# Side chains at the interface of a minibinder and a bacterial isomerase

The starting design is a 63-residue minibinder that lays one strand along a sheet edge of its target, 5-carboxymethyl-2-hydroxymuconate isomerase from Pseudomonadota, and rests two more against a neighboring helix. All structures and effects on binding here are computed rather than measured, and reflect how a structure prediction model rates the interface.

Target sequence: MPHLTLEYSANLNTFDAKATLLAINTALAATGHFVEVDIKSRSHRCDTYAVGTASAPRAFVHADLAILSGRPLDTRRELSASVLAVLQARCSAPASDPISPIHREYSRSNAAS

Starting design: GKTMKMKTIIENADGTIMDDLEYEEDENGNVRLTRKRKPRKRSRSRRSTPYDRLHFYIAIFYE

Folding the sequences together gives this model.
């Protein structure tokens, strides 16, 4: 049964974790290798983190996809490419500090600058 | 200024690296692949568990 866990640093202020998990599940379902309802995913926002030793803002995303063993390499590469495409499209610039979800929602209406 | 970069490693549970990728944000905000190293395999792998894992490690930083 496919299980995906997503961990990310809290300073990814435009990263919509729920939408990302849904996009990942949708991409995995589209491969045709799984029964759709068997695809499960969850996320954890990391309030405490470090990326290397630099003082400048940095961020991370870690995903862990568990699948039944025995799938050929070509299938594993297809699955990895599908997940990576979603993650790469949705990762954003690291901020110095996290911004509240309410502020992010409001900033769509505040784009006139 | 500085350029946003994204370093991505995709790794099997046995530590074999499937992908080692670097991306950069261009002046239009598009993220583009700028470097791809060939996969590295260990001398051998072992079959052991009913589950396989794929790990996706992404680091995002300015340089």
């Amino acid at each position: 049964m496919p299980h995906l866990t997503l961990e990310y640093s809290a300073n990814l202020n435009t990263f919509d974790a729920k939408a990302t998990l849904l996009a990942i599940n949708t991409a995995l379902a589209a491969t045709g290798h799984f029964v759709e309802v068997d695809i499960k995913s969850r996320s954890h926002r990391c309030d405490t983190y470090a990326v290397g030793t630099a003082s400048a803002p940095r961020a991370f995303v870690h995903a862990d996809l568990a699948i039944l063993s025995g799938r050929p390499l070509d299938t594993r590469r297809e699955l990895s490419a599908s997940v990576l495409a979603v993650l790469q499209a949705r990762c954003s610039a690291p901020a110095s500090d996290p911004i509240s979800p309410i502020h992010r929602e409001y900033s769509r209406s505040n784009a006139a600058s | 200024g500085k350029t946003m970069k994204m370093k991505t490693i995709i790794e099997n549970a046995d530590g074999t690296i499937m992908d080692d990728l670097e991306y950069e944000e261009d002046e239009n905000g598009n993220v583009r692949l700028t470097r791809k190293r060939k996969p590295r395999k260990r001398s051998r792998s072992r079959r052991s568990t009913p589950y396989d894992r794929l790990h996706f490690y992404i680091a995002i930083f300015y340089e």

The binder's fourth strand pairs with the target through backbone hydrogen bonds, joining binder D52, L54, F56, I58 and I60 to target I67, L65, A63, V61 and A59. Its first and second strands cover the target helix around R77, L84 and Q88. Each variant is compared with the working design, the best one up to that point.

## The helix face and the binder's long loop

What does M4L do in the binder's first strand? Predicted binding is improved, and the edit enters the working design. Leucine rests against target A93, as methionine does. Elsewhere, binder T8 gains contact with target L84, while binder I58 loses target C91. The branched, less flexible leucine may seat the strand better, though the contacts show no clear cause.

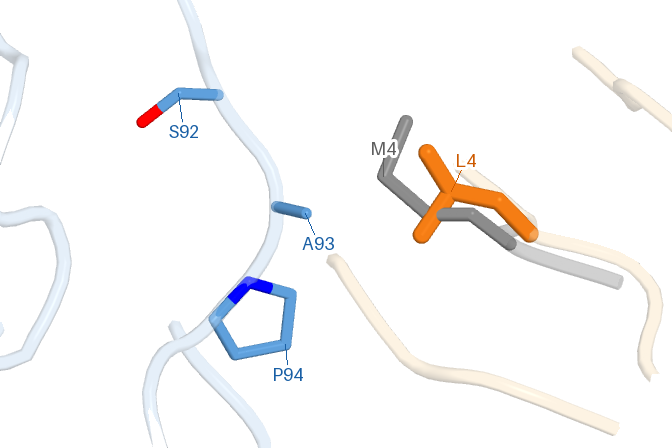
M4L beside target S92, A93 and P94, with the old side chain in gray, the new one in orange and target residues in blue. Only one of the repeated predictions is pictured each time, with dashes for its possible hydrogen bonds; only those that persist from model to model count as bonds in the text.

How does P50Y fare, just ahead of the pairing strand? Predicted binding is essentially unchanged, so proline stays. Both residues make the same hydrogen bonds to target S69 through their backbone, which probably explains why the side chain matters little.

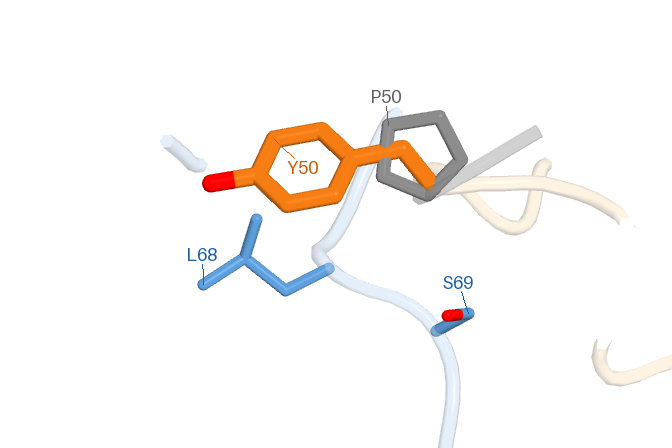
P50Y beside target L68 and S69.

What follows from S43K in the binder's long loop? The edit is predicted to be tolerated, but is not kept. The backbone of S43 hydrogen-bonds to target R76, whereas lysine finds no lasting partner. That bond appears to be dispensable.

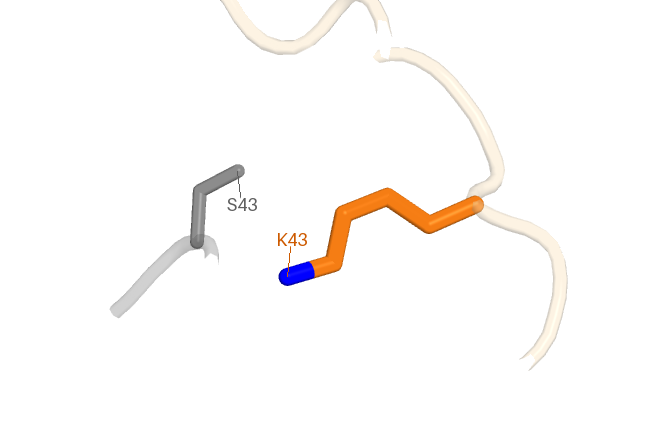
S43K, with the old binder overlaid on the new pose and no target residue near enough to draw.

What happens with L21Y in the second strand? The predicted effect is negative, and leucine remains. Either side chain lies against target L84, and the variant adds contact between binder H55 and target D64, so the contacts do not explain the decline. A larger ring with a polar hydroxyl may fit this hydrophobic spot less well.

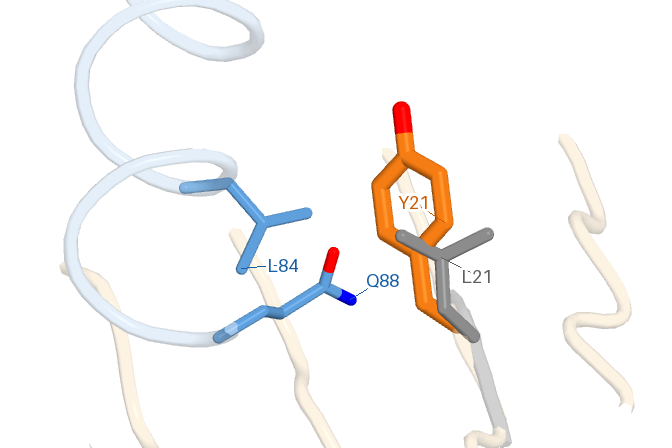
L21Y beside target L84 and Q88.

How does the loop respond to K41I? The variant is about level by the score and is set aside. Lysine only grazes target L73, while the nonpolar isoleucine settles against it. Binder F56 and I58 gain contact with target L84 and C91, respectively, but binder M6 and T8 lose target Q88 and L84. These gains and losses may cancel.

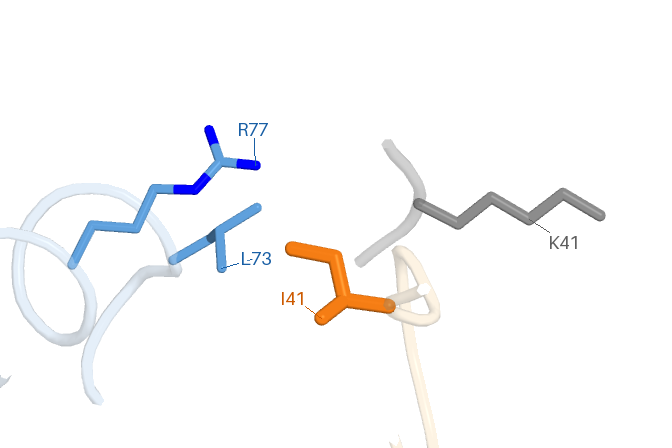
K41I near target L73 and R77, with the old binder overlaid on the new pose.

## The sheet edge and its flanks

What does Y51L do at the start of the pairing strand? The predicted effect is neutral, and tyrosine is retained. Leucine covers target M1 and L68 just as the ring does, suggesting that a smaller hydrophobic side chain is enough for this surface.

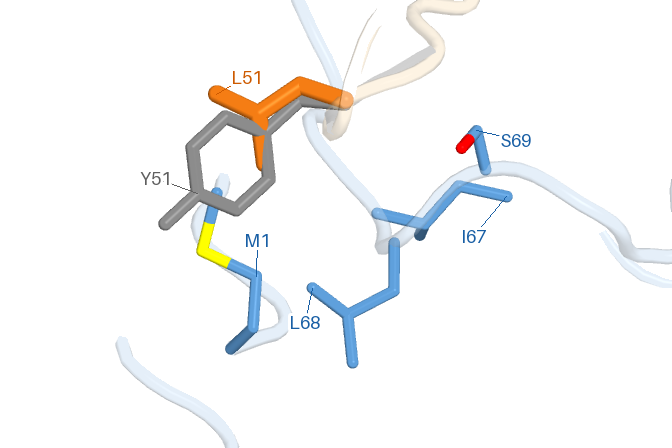
Y51L beside target M1, I67, L68 and S69.

What comes of R44K, which keeps a positive charge in the binder's loop? Predicted binding is about the same, so arginine stays. It merely brushes target R76, and lysine makes no persistent contact, so there seems to be little to lose.

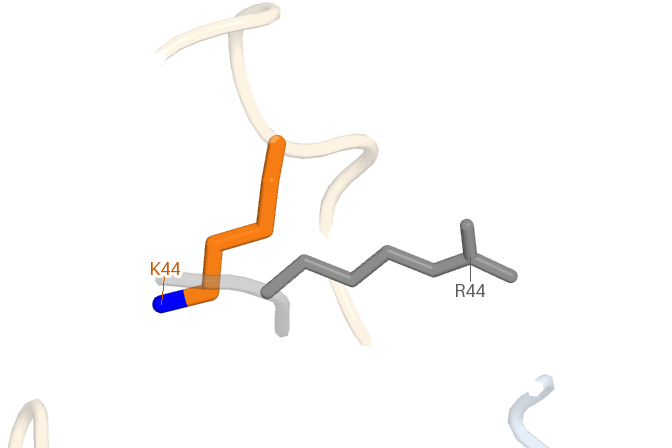
R44K, with the old binder superimposed on the new pose and no target residue in range.

How does H55F play out midway along the pairing strand? It is predicted to be tolerated, without being adopted. Histidine lightly touches target H62, A63 and D64, while phenylalanine sits more firmly against D64. A nonpolar ring offers a carboxylate little, which may be why closer contact brings no benefit.

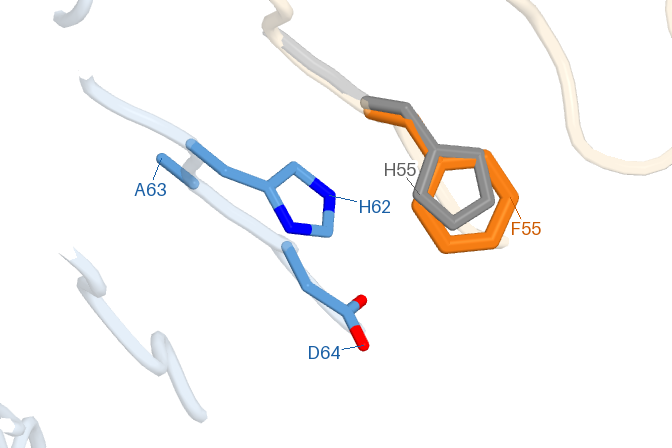
H55F beside target H62, A63 and D64.

What if R44T removes that loop charge? Predicted binding is again largely unchanged, and the edit is dropped. The short threonine gives up arginine's glancing contact with target R76. Any repulsion between the two arginines is apparently too weak to matter.

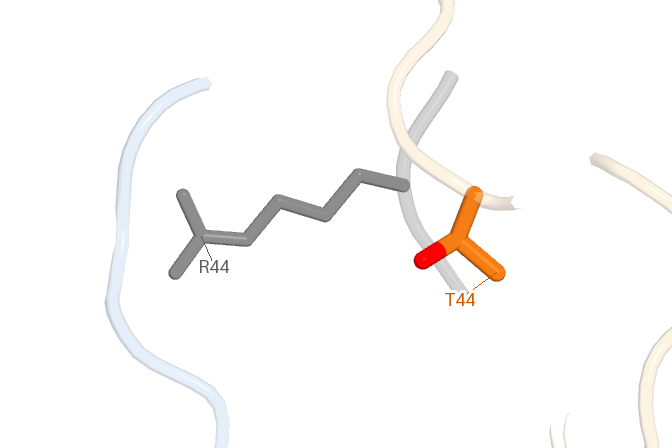
R44T, with the old binder laid over the new pose and no target residue close enough to show.

What is the effect of L4W, back in the first strand? It is predicted to destabilize the complex, so the working design keeps leucine. Tryptophan reaches target S92 as well as A93, and binder F56, I58 and I60 pick up target L84, C91 and L12, respectively. Binder T8, however, loses target L84. The bulky ring may disturb how the strand sits, but K41I loses that same contact without penalty, so the cause is uncertain.

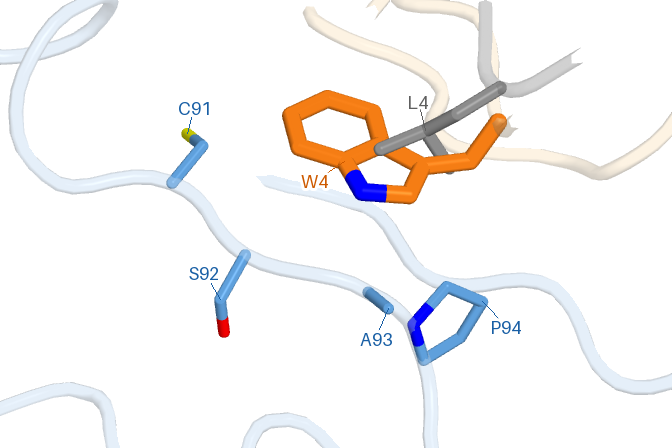
L4W beside target C91, S92, A93 and P94.

What does P50V change at the entry to the pairing strand? The variant is comparable by the score, and proline is kept. Valine preserves the hydrogen bonds to target S69, as tyrosine does. This binder position seems to contribute mainly through its main chain.

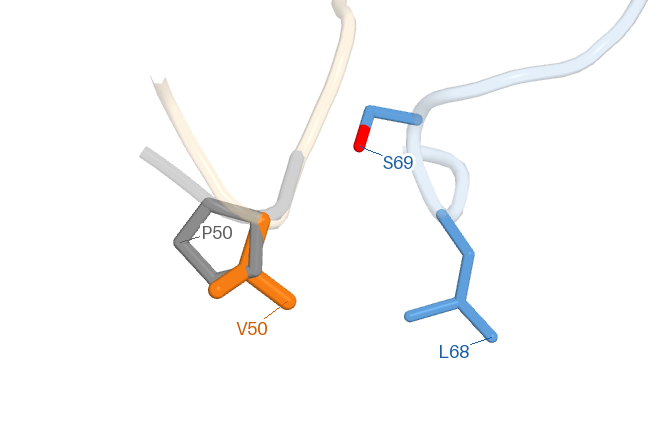
P50V beside target L68 and S69.

How does R44S, with its small polar side chain, compare? Its predicted effect is neutral, and it is not carried forward. Serine has no stable contact in place of arginine's faint one with target R76. Together with lysine and threonine, it suggests that binder position 44 contributes little to the interface.

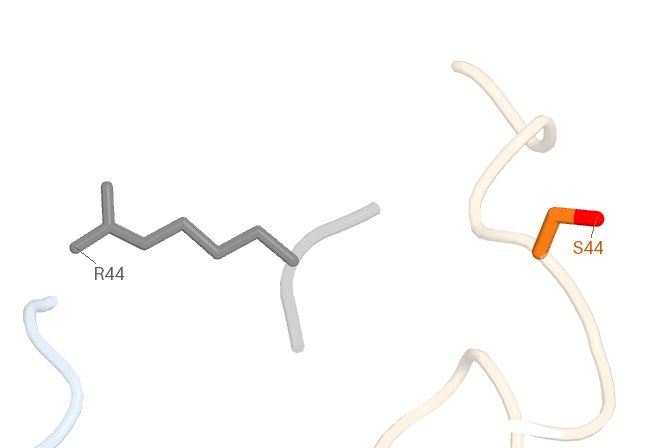
R44S, with the old binder overlaid on the new pose and no target residue within drawing distance.

What happens when Y57F takes a hydroxyl off the pairing strand? Predicted binding is effectively unchanged, leaving tyrosine in place. Both rings lean on target H62, so the hydroxyl looks unnecessary. Binder T8 loses contact with target L84 at no evident cost.

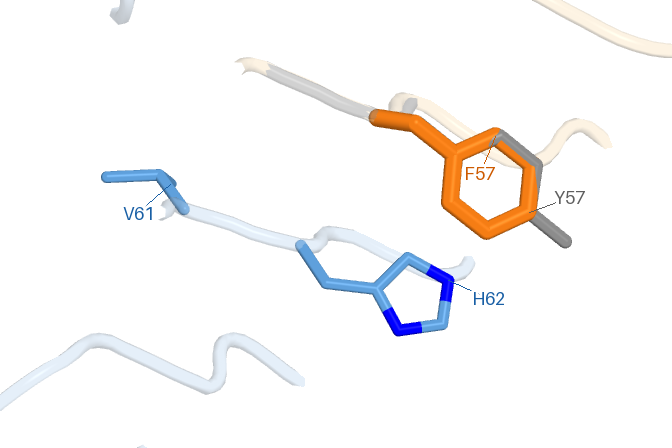
Y57F beside target V61 and H62.

And I58L, which moves the branch point of the next side chain? This edit is predicted to be tolerated, and isoleucine stays. Leucine keeps the backbone hydrogen bond to target V61 and the packing against target V61 and L87, although binder Y62 parts from target P94. The hydrophobic space between sheet and helix seems to accept either shape.

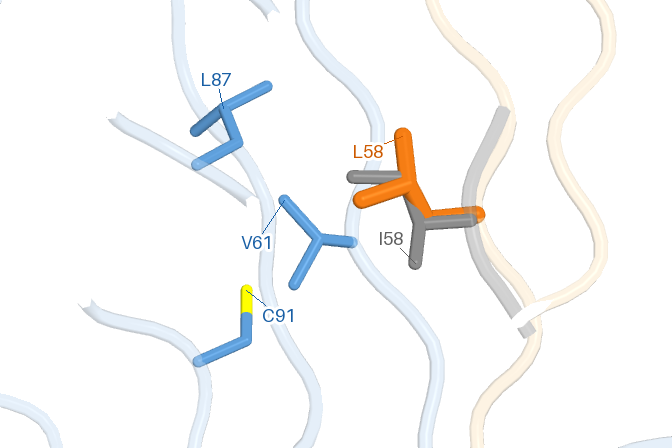
I58L among target V61, L87 and C91.

## The strands over the target helix

What does Y23F do in the binder's second strand? It is predicted to be advantageous and joins M4L in the working design. Before the edit, Y23 has no steady target partner, although it touches target Q88 in the starting design. Phenylalanine packs against target L84, plausibly because a ring without a hydroxyl is easier to bury beside a leucine.

The pose also shifts. Binder K2 gains a hydrogen bond to the backbone of target C91, and binder L4 moves from target A93 to C91 and S92. Binder I10 leaves target L84, and binder M18 leaves target R76. The benefit may come from this resettling as much as from the ring itself.

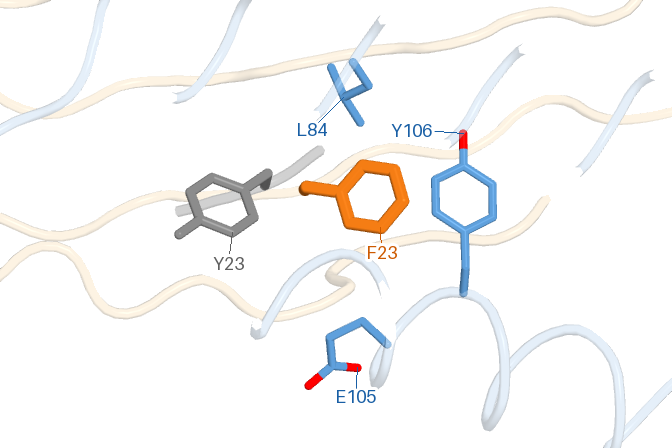
Y23F near target L84, E105 and Y106, with the old binder overlaid on the new pose.

What results when I10V shortens a side chain in the first strand? Predicted binding is reduced, and isoleucine is retained. In the working design, I10 nestles against target L73, R76 and R77, whereas valine only skims target S80 and L84. The pose moves, with binder K2 losing its bond to target C91 and binder L4 slipping from target C91 and S92 back to A93. Binder M18 and Y62 gain target R77 and P94, respectively. Isoleucine's extra carbon may help hold the strand in place along the helix.

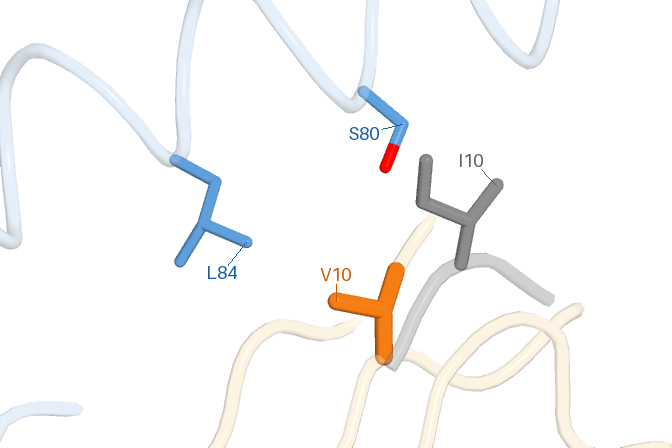
I10V near target S80 and L84, with the old binder overlaid on the new pose.

## The interface as a whole

The best design overall carries M4L and Y23F. It is far superior to the starting design by the score, and its interface is predicted with confidence.

Final design: GKTLKMKTIIENADGTIMDDLEFEEDENGNVRLTRKRKPRKRSRSRRSTPYDRLHFYIAIFYE

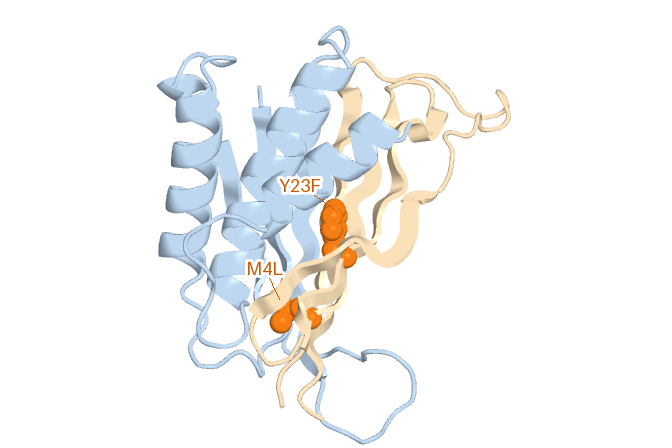
The whole final complex, with the target in pale blue, the binder in pale orange and the side chains that differ from the start as orange spheres.

The predictions favor a binder that extends the target's sheet and covers the adjacent helix. In the best design, binder L54, F56, I58 and I60 combine backbone pairing with hydrophobic packing on target residues such as L65, V83, L87 and C91. Binder D19, D52 and R53 form salt bridges with target R77, R76 and D64, respectively. Of these binder positions only 58 is varied, so the importance of the rest is inferred from contacts.

The sensitive binder positions lie on the strands over the helix, where the predictions favor nonpolar side chains of the right size: leucine at 4, isoleucine at 10, leucine at 21 and phenylalanine at 23. Binder positions 41, 43, 44, 50, 51, 55, 57 and 58 accept the replacements tried without clear gain. By the same predictions, the choices to avoid are methionine or tryptophan at 4, valine at 10, and tyrosine at 21 or 23, near target L84.